# A nanobody against a Lacticaseibacillus prebacteriocin

Our target is a prebacteriocin from Lacticaseibacillus, with this sequence: MTDKRETLMSMLSKAYANPTIKAEPALRALIETNAKKVDEGDDDKAYVTAVTQLSHDISKYYLIHHAVPEELVAVFNYIKKDVPAADIDAAHYRAQALAAGLIAIPIVWGH

Our starting binder is a nanobody of 113 residues: DVQLVESGGGLVQPGGSLRLSCAASESISSKHSMAWYRQGPGEQRELVAVIFSSGIKMYADSVKGRFTISRDNAKNMVYLLMSNLRPEDTAVYYCNRFKSTPWGQGTQVTVSS

The two are predicted to dock like this:
């Protein structure tokens, strides 16, 4: 858990440093809000809750804007195995993201 | 509940340096992310830097490479080391928990020749 959280925080920090992402208020807010949630989580349940929301926010951005920066594609691919498949729109958004080249073939969540 | 008092501002020449301090009235848990913000004349308050509980930092593009945020949890202190200051850095600087309210009085930084 600690290693995953630290890796994810580092990926979010790297994405935040990208000038193209900073130029987009929606992307800045997405990263800021989710970085706070990931950072505040200190057990497995809190982590899963945070990455579930992060996956949803990235997918929603894609559905509205039809594009996601590479740094956030990497984030999405990193967290997707930790998002419960039963948490909804993930399968739908993954199918749309796969068609757009944002993620690989879906895998089974939550063994 | 936690009161945060900013200090260390002042008048400085372009290219100069300042270190801002943020003192908490209560212990700041190592689990809290802390941030510096600034508000220039007639402008909206903007995020300058964040330090997360993990130690990961985020900076506004306008200050990257010039400013450094740090914390000393034993002393309940957060710092902002500002280097190579420019006139556009002139603002009231505020310390707070990241994405939290309310705001303190801040500390004025004026960069002018």
């Amino acid at each position: 858990m600690t290693d995953k959280r630290e890796t994810l925080m580092s990926m979010l920090s790297k994405a935040y440093a990208n000038p193209t992402i900073k130029a987009e208020p929606a992307l800045r807010a997405l990263i800021e809000t989710n970085a706070k949630k990931v950072d505040e989580g200190d057990d497995d349940k809190a982590y899963v809750t945070a990455v579930t929301q992060l996956s949803h926010d990235i997918s929603k951005y894609y559905l509205i804007h039809h594009a996601v920066p590479e740094e956030l594609v990497a984030v999405f691919n990193y967290i997707k195995k930790d998002v419960p498949a039963a948490d909804i729109d993930a399968a739908h958004y993954r199918a749309q993201a796969l068609a757009a080249g944002l993620i690989a073939i879906p895998i089974v969540w939550g063994h | 509940d936690v009161q945060l008092v900013e200090s260390g501002g002042g008048l400085v020449q372009p290219g100069g340096s300042l270190r801002l301090s943020c003192a908490a009235s209560e212990s700041i848990s190592s689990k809290h992310s802390m941030a510096w913000y600034r508000q220039g004349p007639g402008e909206q308050r903007e995020l300058v830097a964040v330090i997360f509980s993990s130690g990961i930092k985020m900076y506004a593009d306008s200050v990257k490479g010039r400013f450094t945020i740090s914390r000393d949890n034993a002393k309940n202190m957060v710092y902002l080391l500002m280097s190579n200051l420019r006139p556009e850095d002139t603002a009231v600087y505020y310390c707070n928990r990241f994405k939290s309210t309310p705001w303190g009085q801040g500390t004025q930084v004026t960069v002018s020749s």

Every structure and binding effect we will discuss is computed, and none has been measured at the bench. Residues are numbered sequentially along each chain, not by an antibody scheme.

The site is mostly helical. The nanobody's CDR2 lays F52, I56 and M58 across a patch formed by target M9, L12, S13, Y16 and A35, while binder S53 and S54 hydrogen-bond to target D39. From CDR3, F98 and K99 lie against target E32 and K36. Toward the edges, K31 of CDR1 forms a salt bridge with target D42, and binder Y59 and D61 meet target K22.

Each variant is built on the best design so far, which we will call the parent sequence.

## CDR1 beside target D39

We begin with S33G, which is predicted to stabilize the complex. The serine only grazes target K36 and D39, and glycine keeps just a faint contact with D39. No new contact explains the gain, though removing the side chain may ease crowding or free the backbone. G33 joins the parent sequence.

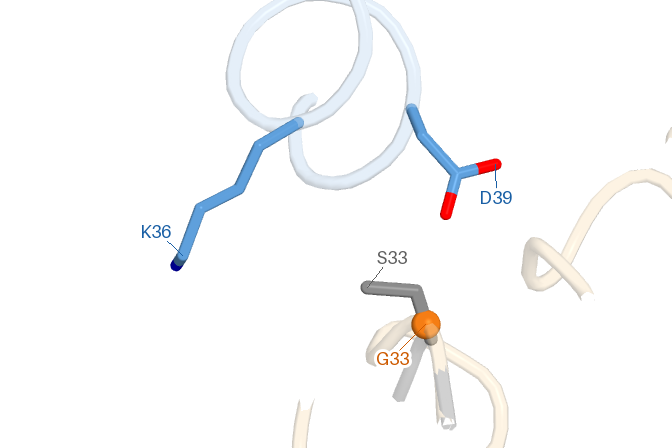
S33G beside target K36 and D39, with the old side chain in gray, the new one in orange and target residues in blue. These views use one predicted model apiece and draw its polar contacts as dashes; the description keeps to bonds found in a majority of the models.

At the same position, G33L gives a far poorer predicted binder. Where glycine sits lightly against target D39, leucine adds a branched, oily side chain, and the nanobody can no longer be placed reliably on the target. Glycine, serine and leucine fare worse in order of size, which suggests a tight space. We keep glycine.

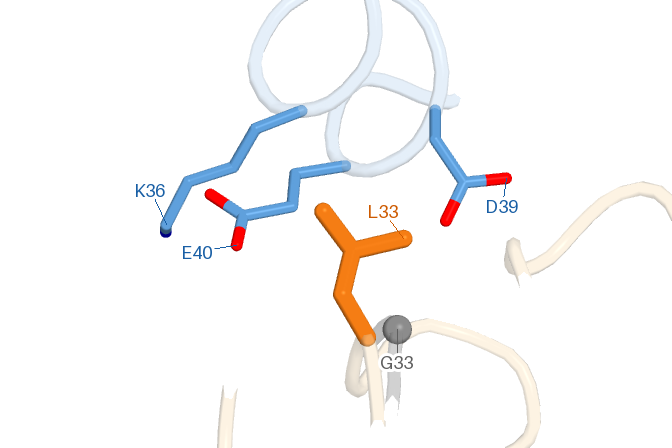
G33L, overlaid on the parent's pose, near target K36, D39 and E40.

## The CDR2 patch and the CDR3 contacts

Next come I56Y in CDR2 and K99Y in CDR3, together predicted to destabilize the complex greatly. In the parent, I56 rests on target M9 and S10, while K99 runs along target E32, T33 and K36 and forms a salt bridge with E32. The variant has no dependable pose. Tyrosine cannot supply lysine's positive charge, which is one possible cause, but this pair alone cannot separate the edits. Neither is kept.

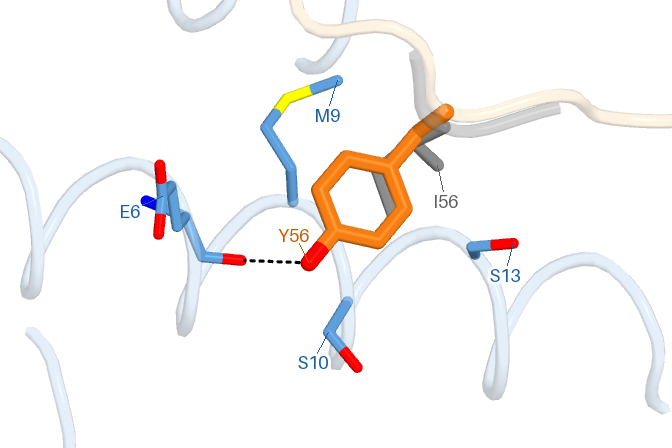
I56Y with target E6, M9, S10 and S13.

Now take I56V with M58F, both in CDR2: the result is a better predicted binder. Valine keeps the contact with target M9 and trades S10 for S13. At binder position 58, methionine meets target L12, S13 and Y16; phenylalanine gives up L12, holds the other two and reaches I31, E32 and A35. The rigid ring plausibly fills this largely nonpolar surface more completely, although the gain belongs to the pair. Both edits enter the parent sequence alongside G33.

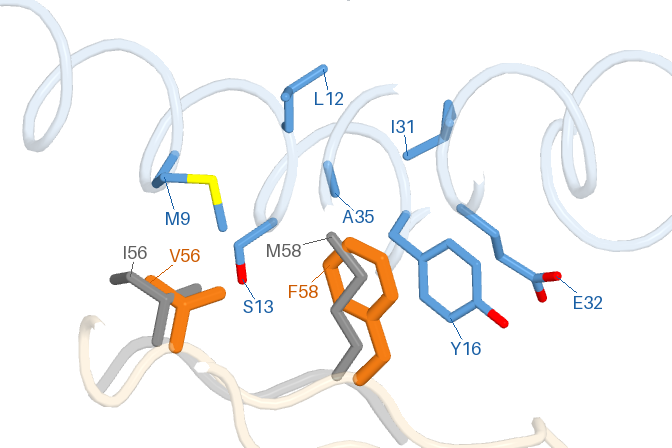
M58F and I56V among target M9, L12, S13, Y16, I31, E32 and A35.

Combining F52H with F58H is predicted to destabilize the complex severely. The parent's F52 covers target M9, A35 and D39, and its F58 spans the surface from target Y16 to A35. With histidines there, no convincing arrangement emerges. Histidine is a flat ring too, but smaller and more polar, so ring shape alone is probably insufficient at one or both positions. The phenylalanines stay.

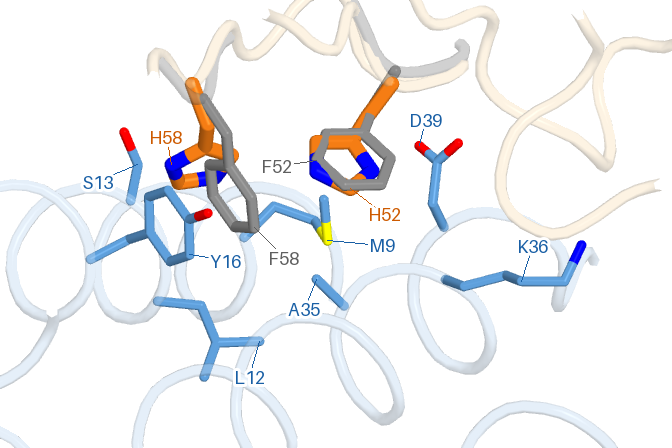
F58H and F52H, overlaid on the parent's pose, with target residues including M9, Y16, A35 and D39.

With V56I and K99G, we get a much poorer predicted binder. Valine sits snugly against target M9 and S13, whereas the restored isoleucine only skims M9, S10 and S13. Glycine at binder position 99 loses the salt bridge to target E32 and the packing along E32 and T33, leaving a slight touch on K36. Since earlier parents accommodate isoleucine, the missing lysine is the likelier cause. The parent sequence is unchanged.

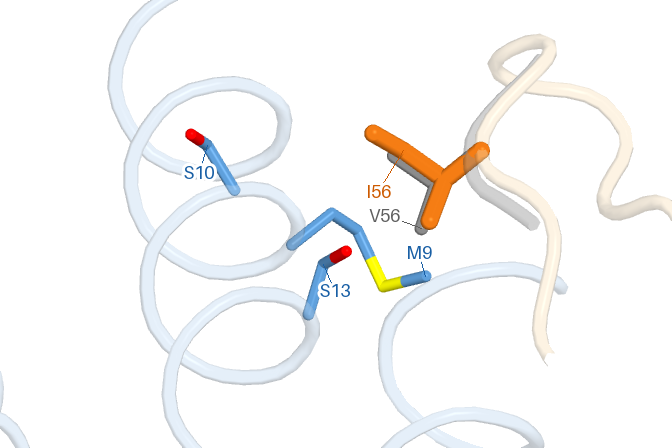
V56I next to target M9, S10 and S13.

The next variant carries F52E and F98R, and it is predicted to destabilize the complex strongly. It removes the CDR2 ring lying on target M9, A35 and D39, and the CDR3 ring lying on target E32 and K36. Its placement is uncertain, so we can only reason from the parent: glutamate would sit near negative D39, and arginine near positive K36. Repulsion and lost nonpolar contact could both contribute, and we drop the pair.

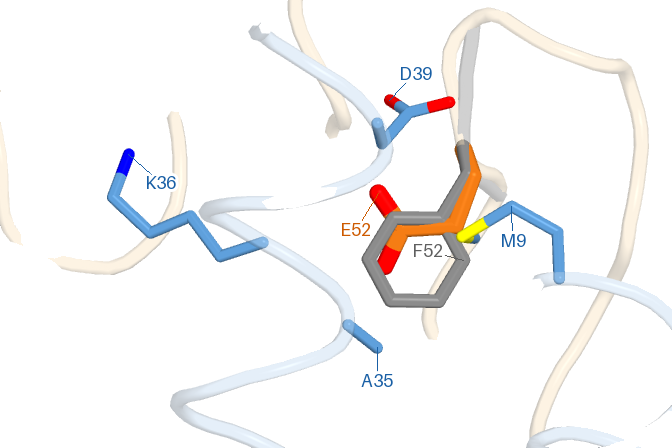
F52E, overlaid on the parent's pose, near target M9, A35, K36 and D39.

## CDR2 around target D39

S53Y, on its own, leaves predicted binding about the same. Serine hydrogen-bonds to target D39 through both backbone and side chain. Tyrosine keeps only the backbone bond, and binder V56 also loses its contact with target S13. The serine hydroxyl therefore seems replaceable, but with no clear gain, S53 remains.

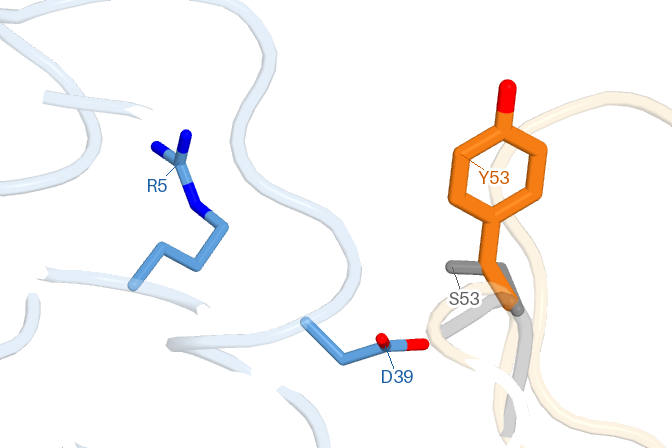
S53Y with target R5 and D39.

Pairing F52H with F58I makes a far poorer predicted binder. A more polar ring now stands where F52 meets target M9 and A35, and a shorter, branched chain stands where F58 meets target Y16 and I31. No reliable pose tells us what either does. Isoleucine is hydrophobic, but that is not enough to rescue this combination, and it is set aside.

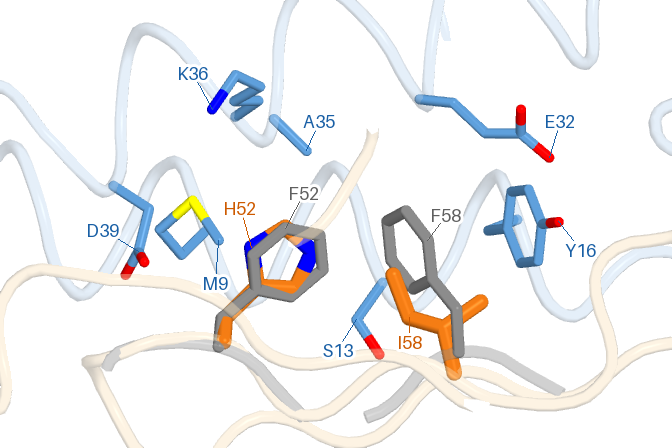
F58I and F52H, overlaid on the parent's pose, with target residues including M9, Y16, E32, A35 and D39.

For F52M with S54Q, the prediction is a large destabilization of the complex. Both parent residues converge on target D39: F52 lies against it, as well as M9 and A35, and S54 offers backbone and side-chain hydrogen bonds. The variant's contacts cannot be assigned with confidence. Flexible methionine may be a poor substitute for the ring, or glutamine may be too long for serine's bonding geometry. Neither edit goes forward.

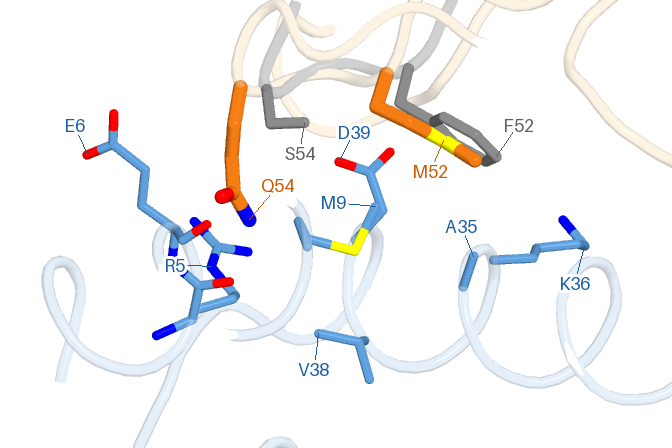
F52M and S54Q with target residues including R5, M9, A35, V38 and D39.

Put F52M with K99L instead, and the variant is a much poorer predicted binder, with no well-defined position on the target. Leucine could imitate some of lysine's hydrocarbon contact with target T33 and K36, but not its salt bridge to E32. The ring over target M9 and A35 is gone as well, so either loss could be responsible. We stay with the parent sequence.

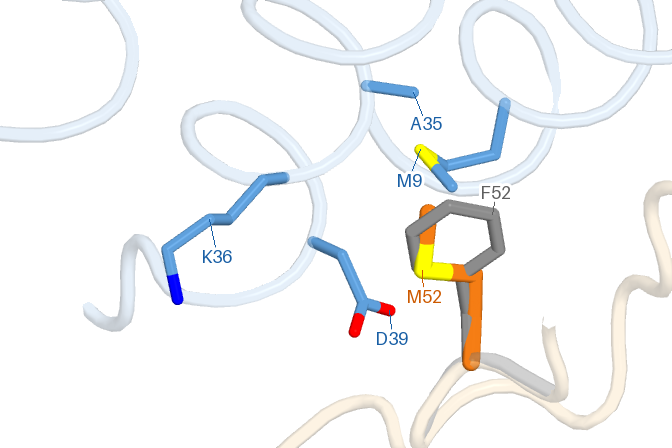
F52M beside target M9, A35, K36 and D39.

## CDR2 near target Y16 and K22

The single edit F58Y is predicted to destabilize the complex greatly. It adds only a hydroxyl, yet the ring now touches target Y16 and A17 and leaves S13, I31, E32 and A35. Binder Y59 and D61 let go of target K22, and binder V56 loses target S13. New hydrogen bonds, from binder H32 to target E40 and from the binder's G33 backbone to target D39, do not compensate. A reasonable inference is that the hydroxyl cannot be buried where phenylalanine sits, so the interface shifts. F58 is retained.

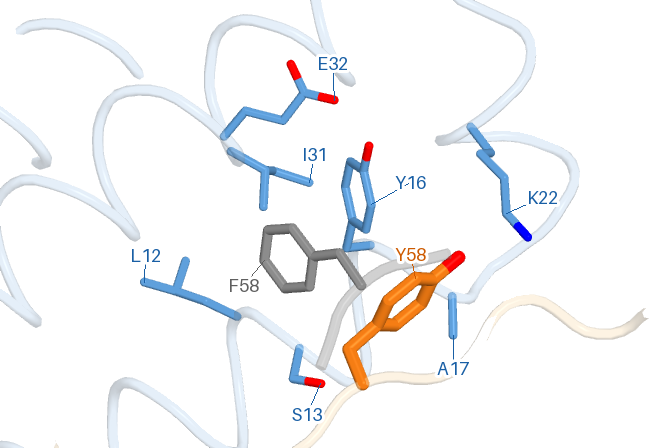
F58Y among target L12, S13, Y16, A17, K22, I31 and E32.

One residue along, Y59F makes essentially no difference to the predicted stability of the complex. This position hydrogen-bonds to target K22 through the backbone, and phenylalanine preserves that bond. So a hydroxyl can matter greatly at one position and hardly at all at its neighbor. The parent sequence keeps Y59.

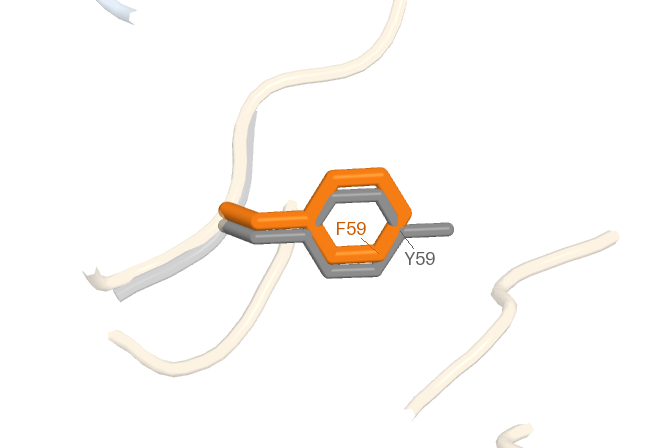
Y59F, with no target residue close enough to be drawn.

F58W together with F98L yields a far poorer predicted binder, whose pose is unresolved. Tryptophan may be too large for the space F58 occupies between target Y16 and I31. Leucine, meanwhile, lacks the flat face that F98 presents to target E32 and K36. We cannot apportion the effect, and both edits are discarded.

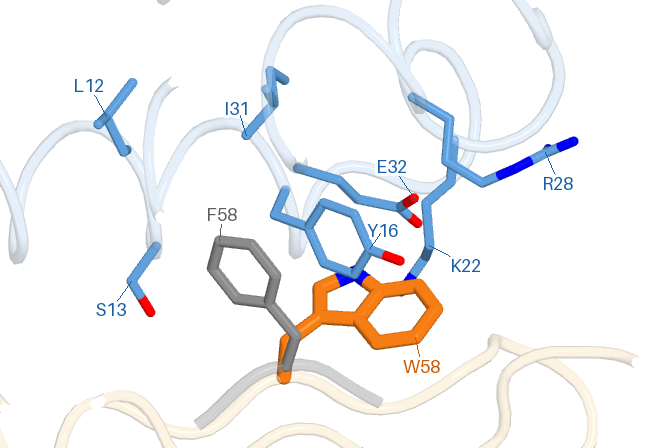
F58W, overlaid on the parent's pose, with target residues including Y16, K22, R28, I31 and E32.

What about F58V alone? It is predicted to destabilize the complex sharply. No trustworthy pose remains, but valine is presumably too short to reach from target S13 and Y16 across to I31, E32 and A35. Taken with the tyrosine variant, this suggests that the position needs both reach and a nonpolar tip. Phenylalanine stays.

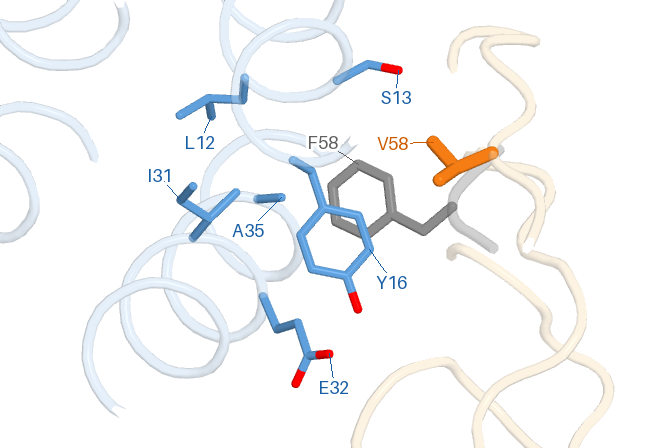
F58V with target L12, S13, Y16, I31, E32 and A35.

## The flanks of the central patch

With V56Y, we have about as good a predicted binder as the parent. Tyrosine keeps valine's contacts with target M9 and S13, extends to E6 and S10, and hydrogen-bonds to E6. The added contacts bring no clear benefit, so V56 remains. This tolerance also points to K99Y as the likelier problem in the earlier I56Y and K99Y pair, although that variant has a different parent.

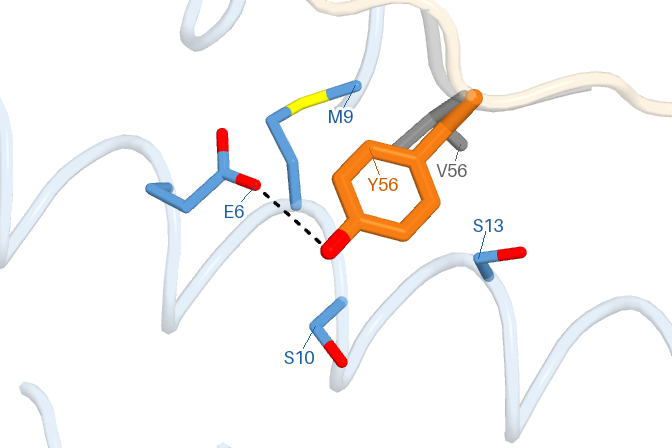
V56Y against target E6, M9, S10 and S13.

G33S in CDR1, combined with F98L in CDR3, is predicted to destabilize the complex by a wide margin. In the parent, G33 just brushes target D39, while F98 lies along target E32 and K36 and makes a backbone hydrogen bond to K36. The variant cannot be positioned with any certainty. Serine reverses an earlier gain and leucine removes an aromatic surface, so both may contribute. Neither is adopted.

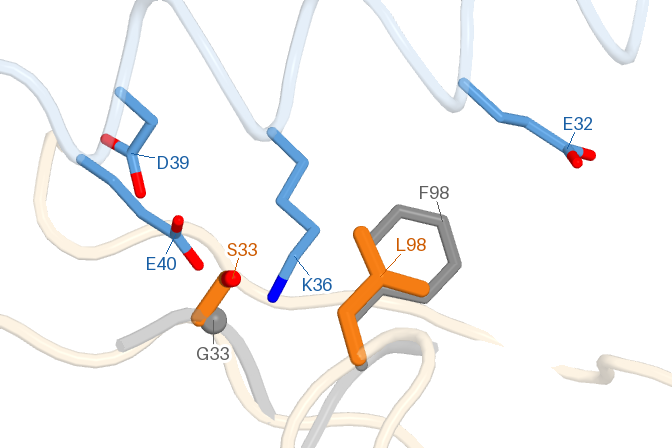
F98L and G33S with target E32, K36, D39 and E40.

## The interface as a whole

The best design overall carries S33G, I56V and M58F, and it is a far better predicted binder than the starting nanobody.

Here is its sequence: DVQLVESGGGLVQPGGSLRLSCAASESISSKHGMAWYRQGPGEQRELVAVIFSSGVKFYADSVKGRFTISRDNAKNMVYLLMSNLRPEDTAVYYCNRFKSTPWGQGTQVTVSS

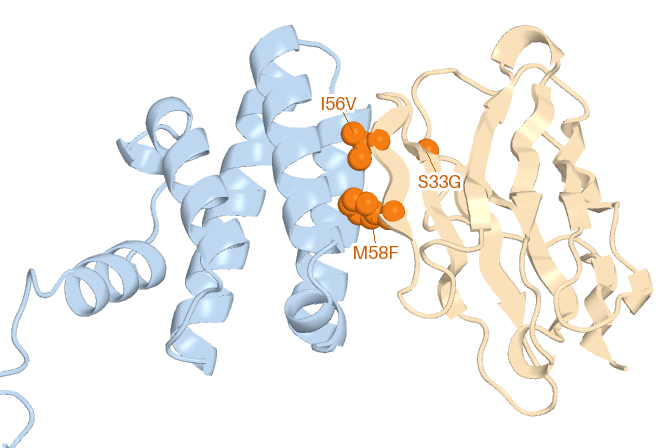
The whole final complex, with the target in pale blue, the binder in pale orange and the side chains that differ from the start as orange spheres.

So what does this target want from a binder? At the center, the predictions favor phenylalanine at binder position 58, spanning target S13, Y16, I31, E32 and A35. They also favor keeping the binder's F52 over target M9 and A35, F98 against target E32 and K36, and positively charged K99 paired with target E32. The case for those three is less direct, because each is edited only in combination.

Around target D39, the predictions favor glycine at binder position 33, and the modelled interface keeps hydrogen bonds from binder S53 and S54. Salt bridges frame the site, binder K31 with target D42 and binder D61 with target K22, though no edit tests them. Binder positions 53, 56 and 59 are more forgiving, each accepting an aromatic replacement with little predicted change.

The predictions argue against bulk at binder position 33, and against a ring hydroxyl or a short side chain at 58. They also disfavor combinations that remove the phenylalanine at 52 or 98, or the lysine at 99.